The target is a co-chaperone DjlA N-terminal domain-containing protein from Hyphomicrobiales.

Target sequence: MLDRFLSLITDLTEGPQEAFGDDDYRLAAAALLVHVMAVDGRVSDTERARIEAVLASGFALSAADTGRLIERAIDAEASADSWTSFADLLAKRLDEDGRRRIVDMMWSVVLADGAAAELEEAVVERAAALMGVEAPRR

Starting nanobody (both chains numbered sequentially): QVQLQESGGGLVQAGGSLRLSCAASGNISSIFFMGWYRQAPGKEREFVAAIFNADLISYADSVKGRFTISRDNAKNTVYLQMNSLKPEDTAVYYCASGSFAYWGQGTQVTVSS

Predicted starting complex, target first:
């Protein structure tokens, strides 16, 4: 009885939760952000906070929804055979402006401290190429 | 298509200030970030500063505290206020936008001793 009442209050105060299903492009985008920051195979709390700010701003998500998205993205990135599958999904689901927005979010993450590591830069450039939005030249 | 035009470069004494402008025109609704890069003779192009969607701003360590990036959405223009200039800031400064799909032609900044 009490537990059901508390659940109802929680639902009313927090609103509907985002599901972030396997085909949600926001999940694929978040998984790319997790991948580019997890060069040693995991994401630190500092790196997670940076990704959280980018996702919340980029997708206009609440803090609660952003947290759920990141947890799903960590699992999806860890389970994928190749991170390029996320870029491929985004290429199928988004128009050119949407794909550029995702690449811009990746650049925001890797440039947060004022310089991208070479490996991070290479991942972003390859993702942009896979999504057909690579830079003309440097 | 987006066109980027830099302005505000010039010759200045060390310790001086300049303000660079990058005006965007064309299909500007597709612009998600604008940033500044610079290239000194014989060196690779290096990141200086960028302003991304919302309030996310990044600076290279070499310019933190001296340079300030800002945006005027009404004019579709990004500014780089450069204070306490040093001879090592001498370079061509380029504006870039939209996943680096669009680049300006560059503006020369020369800081004399």
């Amino acid at each position: 009885m009490l537990d059901r009442f508390l659940s109802l209050i929680t639902d009313l105060t927090e609103g509907p939760q985002e599901a972030f299903g396997d085909d949600d492009y926001r999940l694929a985008a978040a998984a790319l952000l997790v991948h580019v920051m997890a060069v040693d195979g995991r994401v630190s709390d500092t790196e997670r906070a940076r990704i959280e700010a980018v996702l919340a701003s980029g997708f206009a998500l609440s803090a609660a929804d952003t947290g759920r998205l990141i947890e799903r993205a960590i699992d999806a990135e860890a389970s994928a055979d190749s991170w390029t599958s996320f870029a491929d999904l985004l290429a199928k689901r988004l128009d050119e402006d949407g794909r550029r927005r995702i690449v811009d979010m990746m650049w925001s993450v890797v440039l947060a401290d004022g310089a991208a590591a070479e490996l991070e830069e290479a991942v972003v450039e390859r993702a942009a190429a896979l999504m057909g939005v690579e830079a003309p030249r440097r | 298509q987006v066109q980027l035009q830099e302005s505000g470069g010039g010759l200045v004494q060390a310790g001086g200030s300049l303000r660079l402008s990058c005006a965007a025109s064309g299909n500007i609704s597709s612009i998600f970030f604008m940033g500044w890069y610079r290239q000194a003779p014989g060196k690779e192009r290096e990141f200086v500063a960028a302003i991304f969607n919302a309030d996310l701003i990044s600076y290279a360590d070499s310019v933190k505290g001296r340079f300030t990036i800002s945006r005027d959405n009404a004019k579709n223009t990004v500014y780089l206020q450069m204070n306490s200039l040093k001879p090592e800031d001498t370079a061509v400064y380029y504006c870039a936008s939209g996943s680096f799909a669009y680049w300006g032609q560059g503006t020369q900044v020369t800081v004399s001793s």

Every structure and outcome here reflects how a computer model sees the interface, and none was measured in a laboratory.

## Variant 1

Q: Binder F100, in CDR3, rests on target W107, while S30 and A101 only graze the target. What does S30Y+F100L+A101L do?

A: It is predicted to bind far worse than the starting design, which remains the current lead. No reliable pose emerges. Losing the aromatic ring against W107 may contribute, but the three mutations cannot be separated.

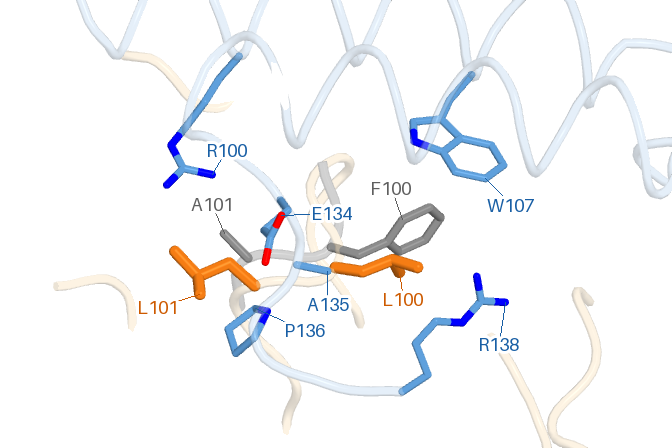
F100L and A101L overlaid on the earlier pose near target R100, W107 and P136, with old side chains gray, new ones orange and target residues blue. Throughout, dashed lines are the polar contacts of just the one model drawn; some don't hold up in repeat predictions, and the text doesn't count them.

## Variant 2

Q: Binder F32, in CDR1, lies against target D97, R101 and D104; S30 brushes target D97, and A54 brushes target S57. How does S30D+F32G+A54M fare?

A: It is far inferior by the score, with no dependable placement. Glycine removes a broad packing surface, and the new aspartate may repel target D97.

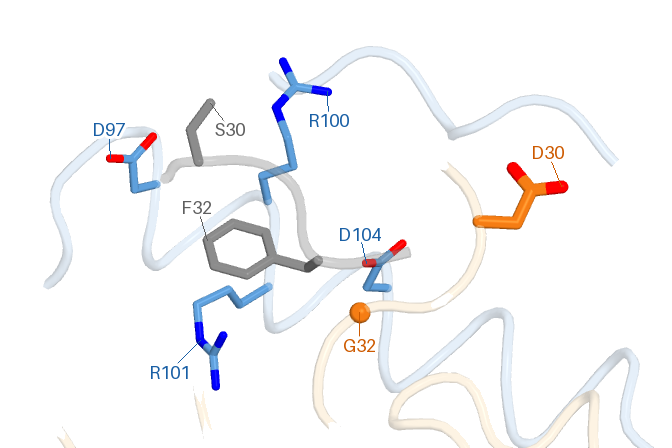
F32G and S30D beside target D97, R101 and D104.

## Variant 3

Q: In CDR2, binder F52 covers target W107, S108 and L111, while S30 and G98 make only glancing contact. What follows from S30I+F52W+G98K?

A: Predicted binding is much worse, and the pose is uncertain. All three side chains grow, so crowding is plausible.

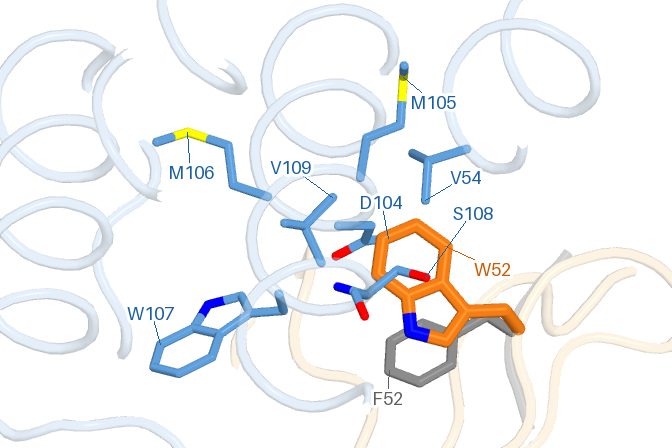
F52W overlaid on the earlier pose near target M105, W107 and S108.

## Variant 4

Q: Binder S58 hydrogen-bonds to the backbone of target L111. S99 bonds to target D104 and the R100 backbone, and touches V103. What about S58M+S99R?

A: The variant is far inferior by the score and cannot be placed reliably. Both serine hydroxyls disappear, and longer side chains probably cannot reproduce their close hydrogen bonds.

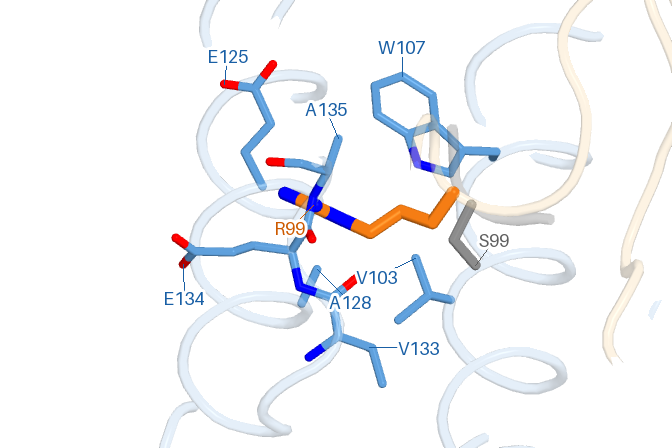
S99R overlaid on the earlier pose near target V103, W107 and E134.

## Variant 5

Q: F32W+F52Y+S58T keeps each residue's chemical family, at the binder's contacts with target D104, W107 and L111 respectively. How does it compare?

A: It is predicted to bind far worse, without a trustworthy pose. Each replacement is larger, which suggests that similar chemistry may not make up for a different shape.

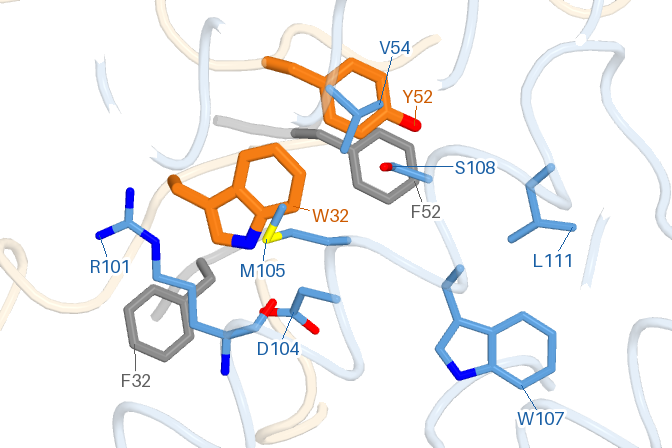
F32W and F52Y among target R101, D104, W107 and L111.

## Variant 6

Q: Binder F33 leans on target D104, the residue S99 hydrogen-bonds to. What happens with F33H+S99D?

A: By the score it is far inferior, and no convincing complex forms. An aspartate beside target D104 would bring two negative charges together, a likely penalty.

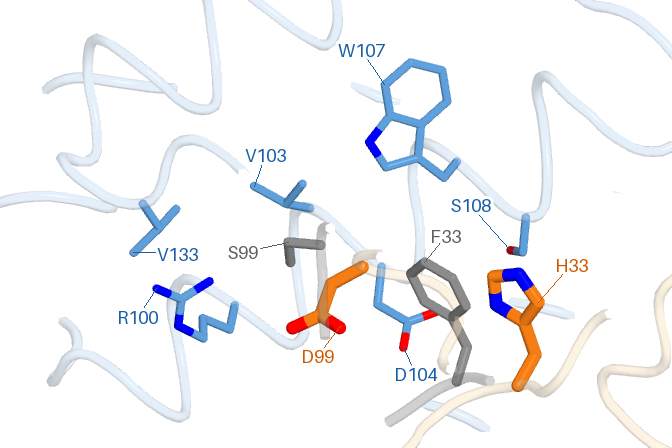
S99D and F33H around target R100, D104 and W107.

## Variant 7

Q: Binder F33 touches target D104, G98 skims target R100 and D104, and F100 meets target W107. What comes of F33L+G98P+F100Y?

A: It is predicted to bind better and becomes the current lead. L33 contacts target D104 and W107 and makes a backbone hydrogen bond to D104. P98 meets target P136, while Y100 lies against target R100 and hydrogen-bonds to D97. Binder F52 trades target W107 for M105, and S99 adds a backbone bond to target R100. The added hydrogen bonds may explain the gain, though no mutation can claim it alone.

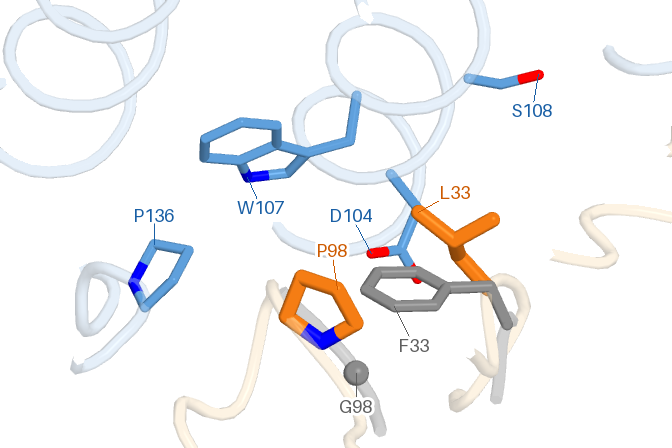
F33L and G98P with target D104, W107 and P136.

## Variant 8

Q: Binder L56 sits on target A53 and V54, and S99 bonds to target R100 and D104. How does L56W+S99V do?

A: It is far inferior to the current lead by the score, and its placement is unresolved. Valine lacks serine's hydroxyl, and tryptophan may be too bulky for this small hydrophobic patch.

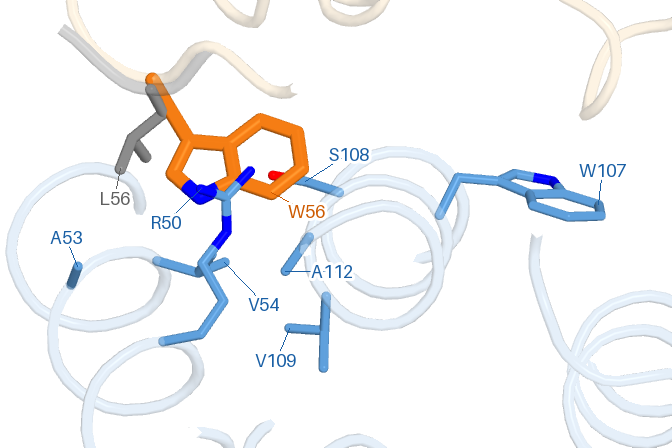
L56W overlaid on the earlier pose near target R50, A53 and V54.

## Variant 9

Q: Binder A101 now touches target P136, close to S99 and its bonds with target R100 and D104. What is the effect of S99Y+A101W?

A: Binding is predicted to be far worse. Y99 reaches target V103, W107 and A128 and hydrogen-bonds to the backbone of V133 and E134, while W101 meets target A135 and R137. These new contacts apparently cannot replace the lost bonds to R100 and D104.

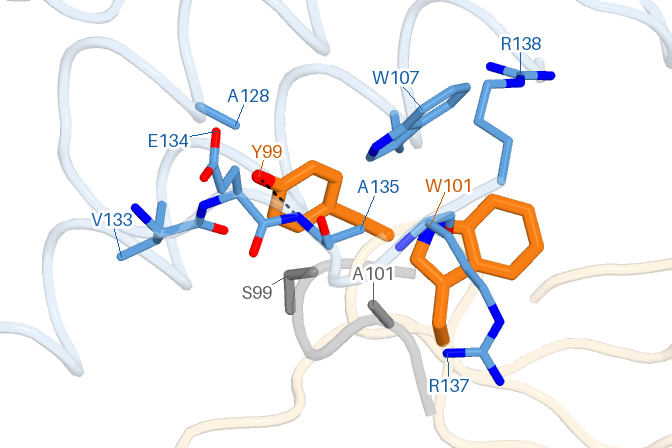
S99Y and A101W against target W107, V133, E134 and R137.

## Variant 10

Q: Binder L33 contacts target D104 and W107, and N53 hydrogen-bonds to target S57. Where does L33K+N53Q land?

A: It is far inferior by the score, with no credible pose. Lysine might pair with D104, but its charge may be poorly accommodated beside W107, and the longer glutamine could overshoot S57.

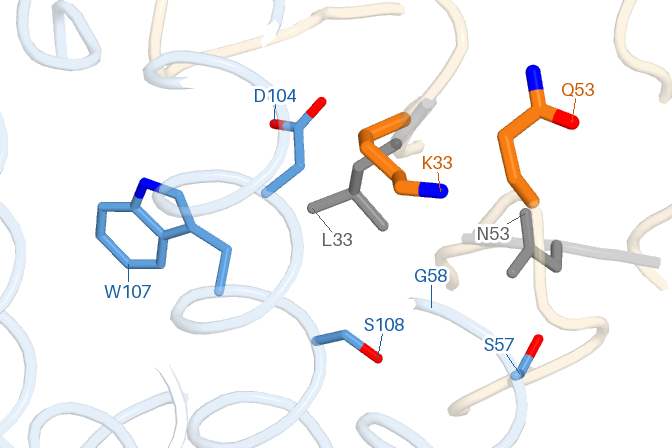
L33K and N53Q overlaid on the earlier pose near target S57, D104 and W107.

## Variant 11

Q: In the current lead, binder S58 bonds to target R50 and the L111 backbone, and S99 to target R100 and D104. What does S58K+S99K bring?

A: Much worse binding is predicted, and the nanobody finds no settled position. Both lysines would sit near target arginines, and neither is likely to preserve a serine's short-range bonds.

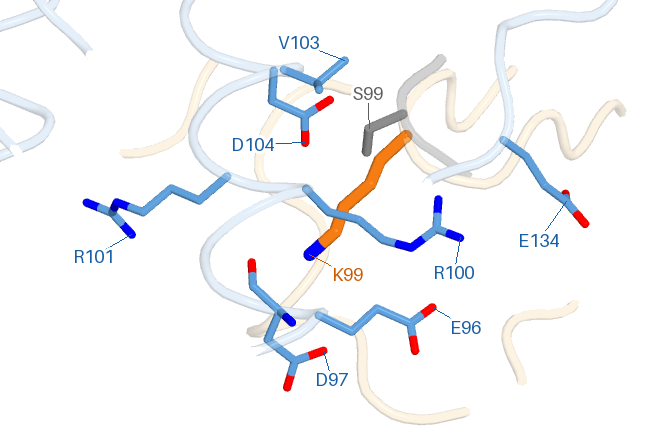
S99K overlaid on the earlier pose near target R100, V103 and D104.

## Variant 12

Q: Binder S30 touches target D97, P98 touches target P136, and S99 engages target R100 and D104. How does S30G+P98L+S99E turn out?

A: The score marks it as far inferior, and the pose is unreliable. Glutamate could clash with D104 in both size and charge, although either accompanying mutation might contribute.

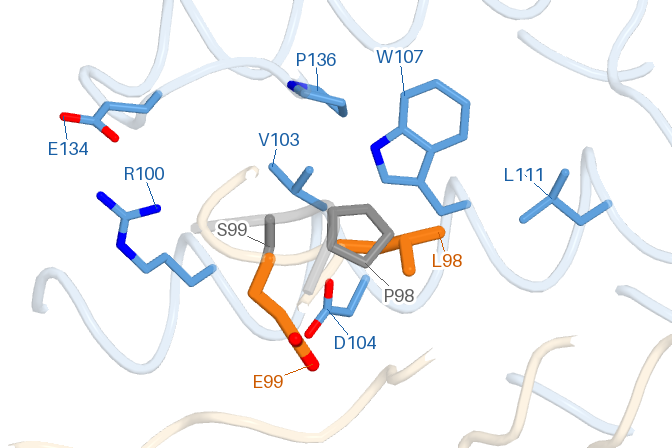
S99E and P98L overlaid on the earlier pose near target R100, D104, W107 and P136.

## Variant 13

Q: Binder F32 contacts target R101 and D104, F52 spans target D104, M105 and S108, and the I57 backbone bonds to target R50. What about F32A+F52P+I57L?

A: It is predicted to bind far worse, with no clear binding orientation. Two aromatic rings go at once, and proline may also distort CDR2.

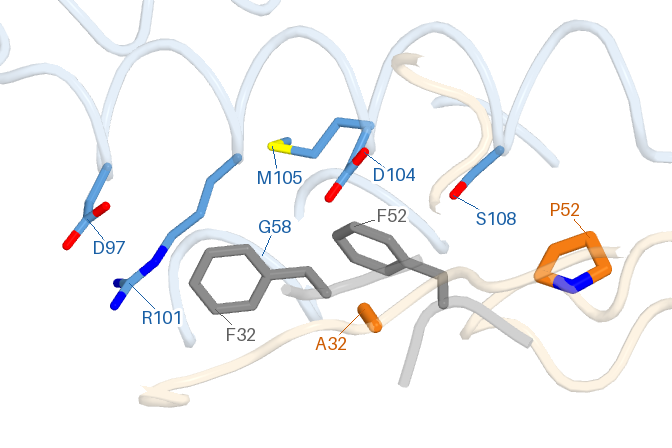
F52P and F32A near target R101, D104, M105 and S108.

## Variant 14

Q: Binder F32 lies on target R101 and D104, with a backbone bond to D104, and P98 meets target P136. What does F32Y+P98L change?

A: It is superior by the score and takes over as the current lead. Y32 keeps the same contacts, L98 moves onto target W107, and binder N53 gains a bond to the target S57 backbone. Leucine against tryptophan is a plausible hydrophobic gain. P98L also appeared in variant 12, so that loss more likely came from its companions.

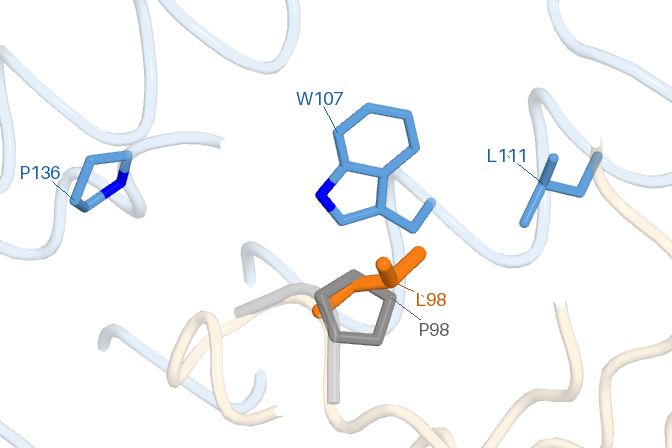
P98L with target W107, L111 and P136.

## Variant 15

Q: Binder Y32 contacts target R101 and D104, I57 grazes target R50, and Y100 rests on target R100. How does Y32F+I57T+Y100G compare?

A: Predicted binding is worse, so the current lead stays. F32 retains the tyrosine's contacts and T57 makes a backbone bond to target R50, but G100 only skims target R100 and E134. Two binder contacts with target S57 also vanish. Losing the ring at position 100 is a reasonable suspect.

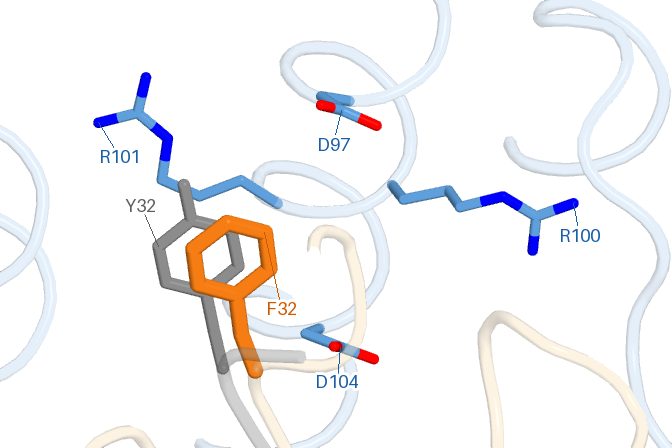
Y32F beside target D97, R101 and D104.

## Variant 16

Q: Binder L33 touches target W107 and bonds through its backbone to D104, while D55 brushes target S57. What results from L33F+D55H?

A: The variant is far inferior by the score. F33 contacts target D104 and S108 but loses W107 and the backbone bond, and H55 has no steady partner. Binder Y32 loses its backbone bond to D104 too. Together with variant 7, this suggests that leucine lets CDR1 sit better than phenylalanine does.

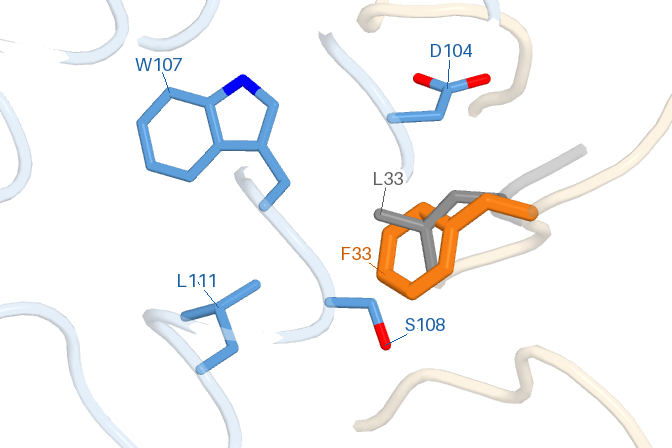
L33F among target D104, W107 and S108.

## Variant 17

Q: Binder S58 bonds to target R50 and the L111 backbone, and L98 lies on target W107. How does S58I+L98S fare?

A: It is predicted to bind worse. I58 nestles against target S108, L111 and A112 but makes neither hydrogen bond, and S98 leaves W107. Binder Y100 shifts from target R100 to W107, and S99 loses its hold on R100. The new packing seems insufficient to offset these losses.

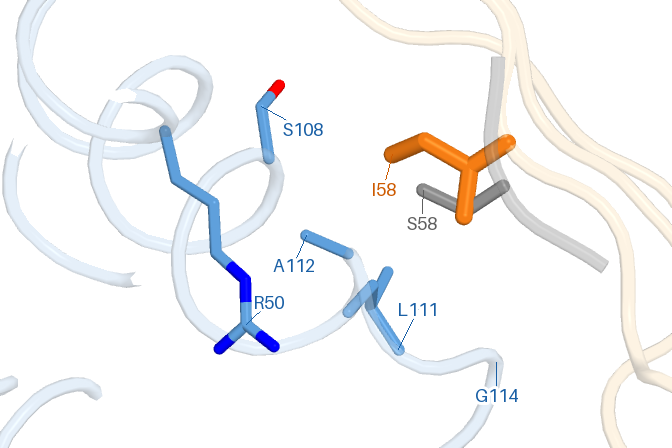
S58I near target R50, S108, L111 and A112.

## Variant 18

Q: Binder F52 now spreads over target S57, G58, D104, M105 and S108, and L56 covers target A53 and V54. What happens with F52A+L56I?

A: It is superior by the score and becomes the current lead. I56 keeps both contacts, while A52 has no steady one. Binder Y32 gains target M105 but loses its backbone bond to D104, and N53 loses its bond to the target S57 backbone. The contacts alone do not explain the gain, though removing the ring may give Y32 room.

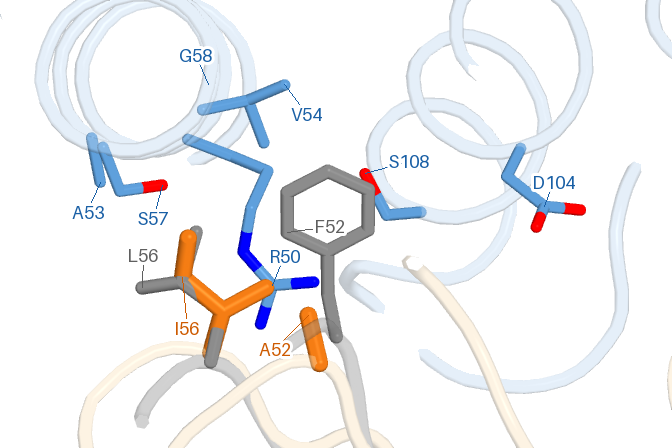
L56I and F52A near target A53, V54, S57 and S108.

## What this target wants

The best design overall is variant 18, carrying F32Y+F33L+F52A+L56I+G98L+F100Y. It has a confidently modelled interface and is predicted to bind far better than the start.

Final sequence: QVQLQESGGGLVQAGGSLRLSCAASGNISSIYLMGWYRQAPGKEREFVAAIANADIISYADSVKGRFTISRDNAKNTVYLQMNSLKPEDTAVYYCASLSYAYWGQGTQVTVSS

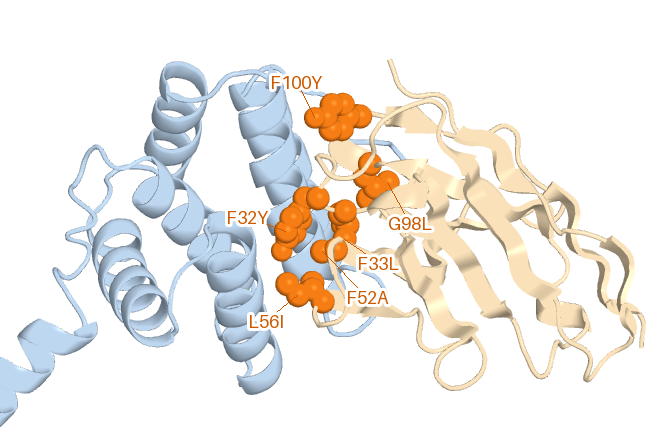
The final complex, with the target pale blue, the binder pale orange and side chains that differ from the start as orange spheres.

The predictions favor a binder centred on the target helix running from D97 to L111. They favor an aromatic at binder position 32, where tyrosine covers target V54, R101, D104 and M105 and hydrogen-bonds to S57. Leucines at 33 and 98 suit target W107, and tyrosine at 100 lies on target R100 while bonding to D97. At the edges, binder I56 covers target A53 and V54, and framework F47, never varied, meets target L111 and G114. Position 52 can be as small as alanine.

The predictions also favor keeping serine at binder positions 58 and 99, the first bonding to target R50 and L111 and the second to target R100 and D104. Every variant replacing either was predicted to bind worse. They weigh against charged or bulky residues there, tryptophan at 52 or 56, and stripping the ring from 32 or 100. Since mutations always came in groups, each of these preferences is an inference.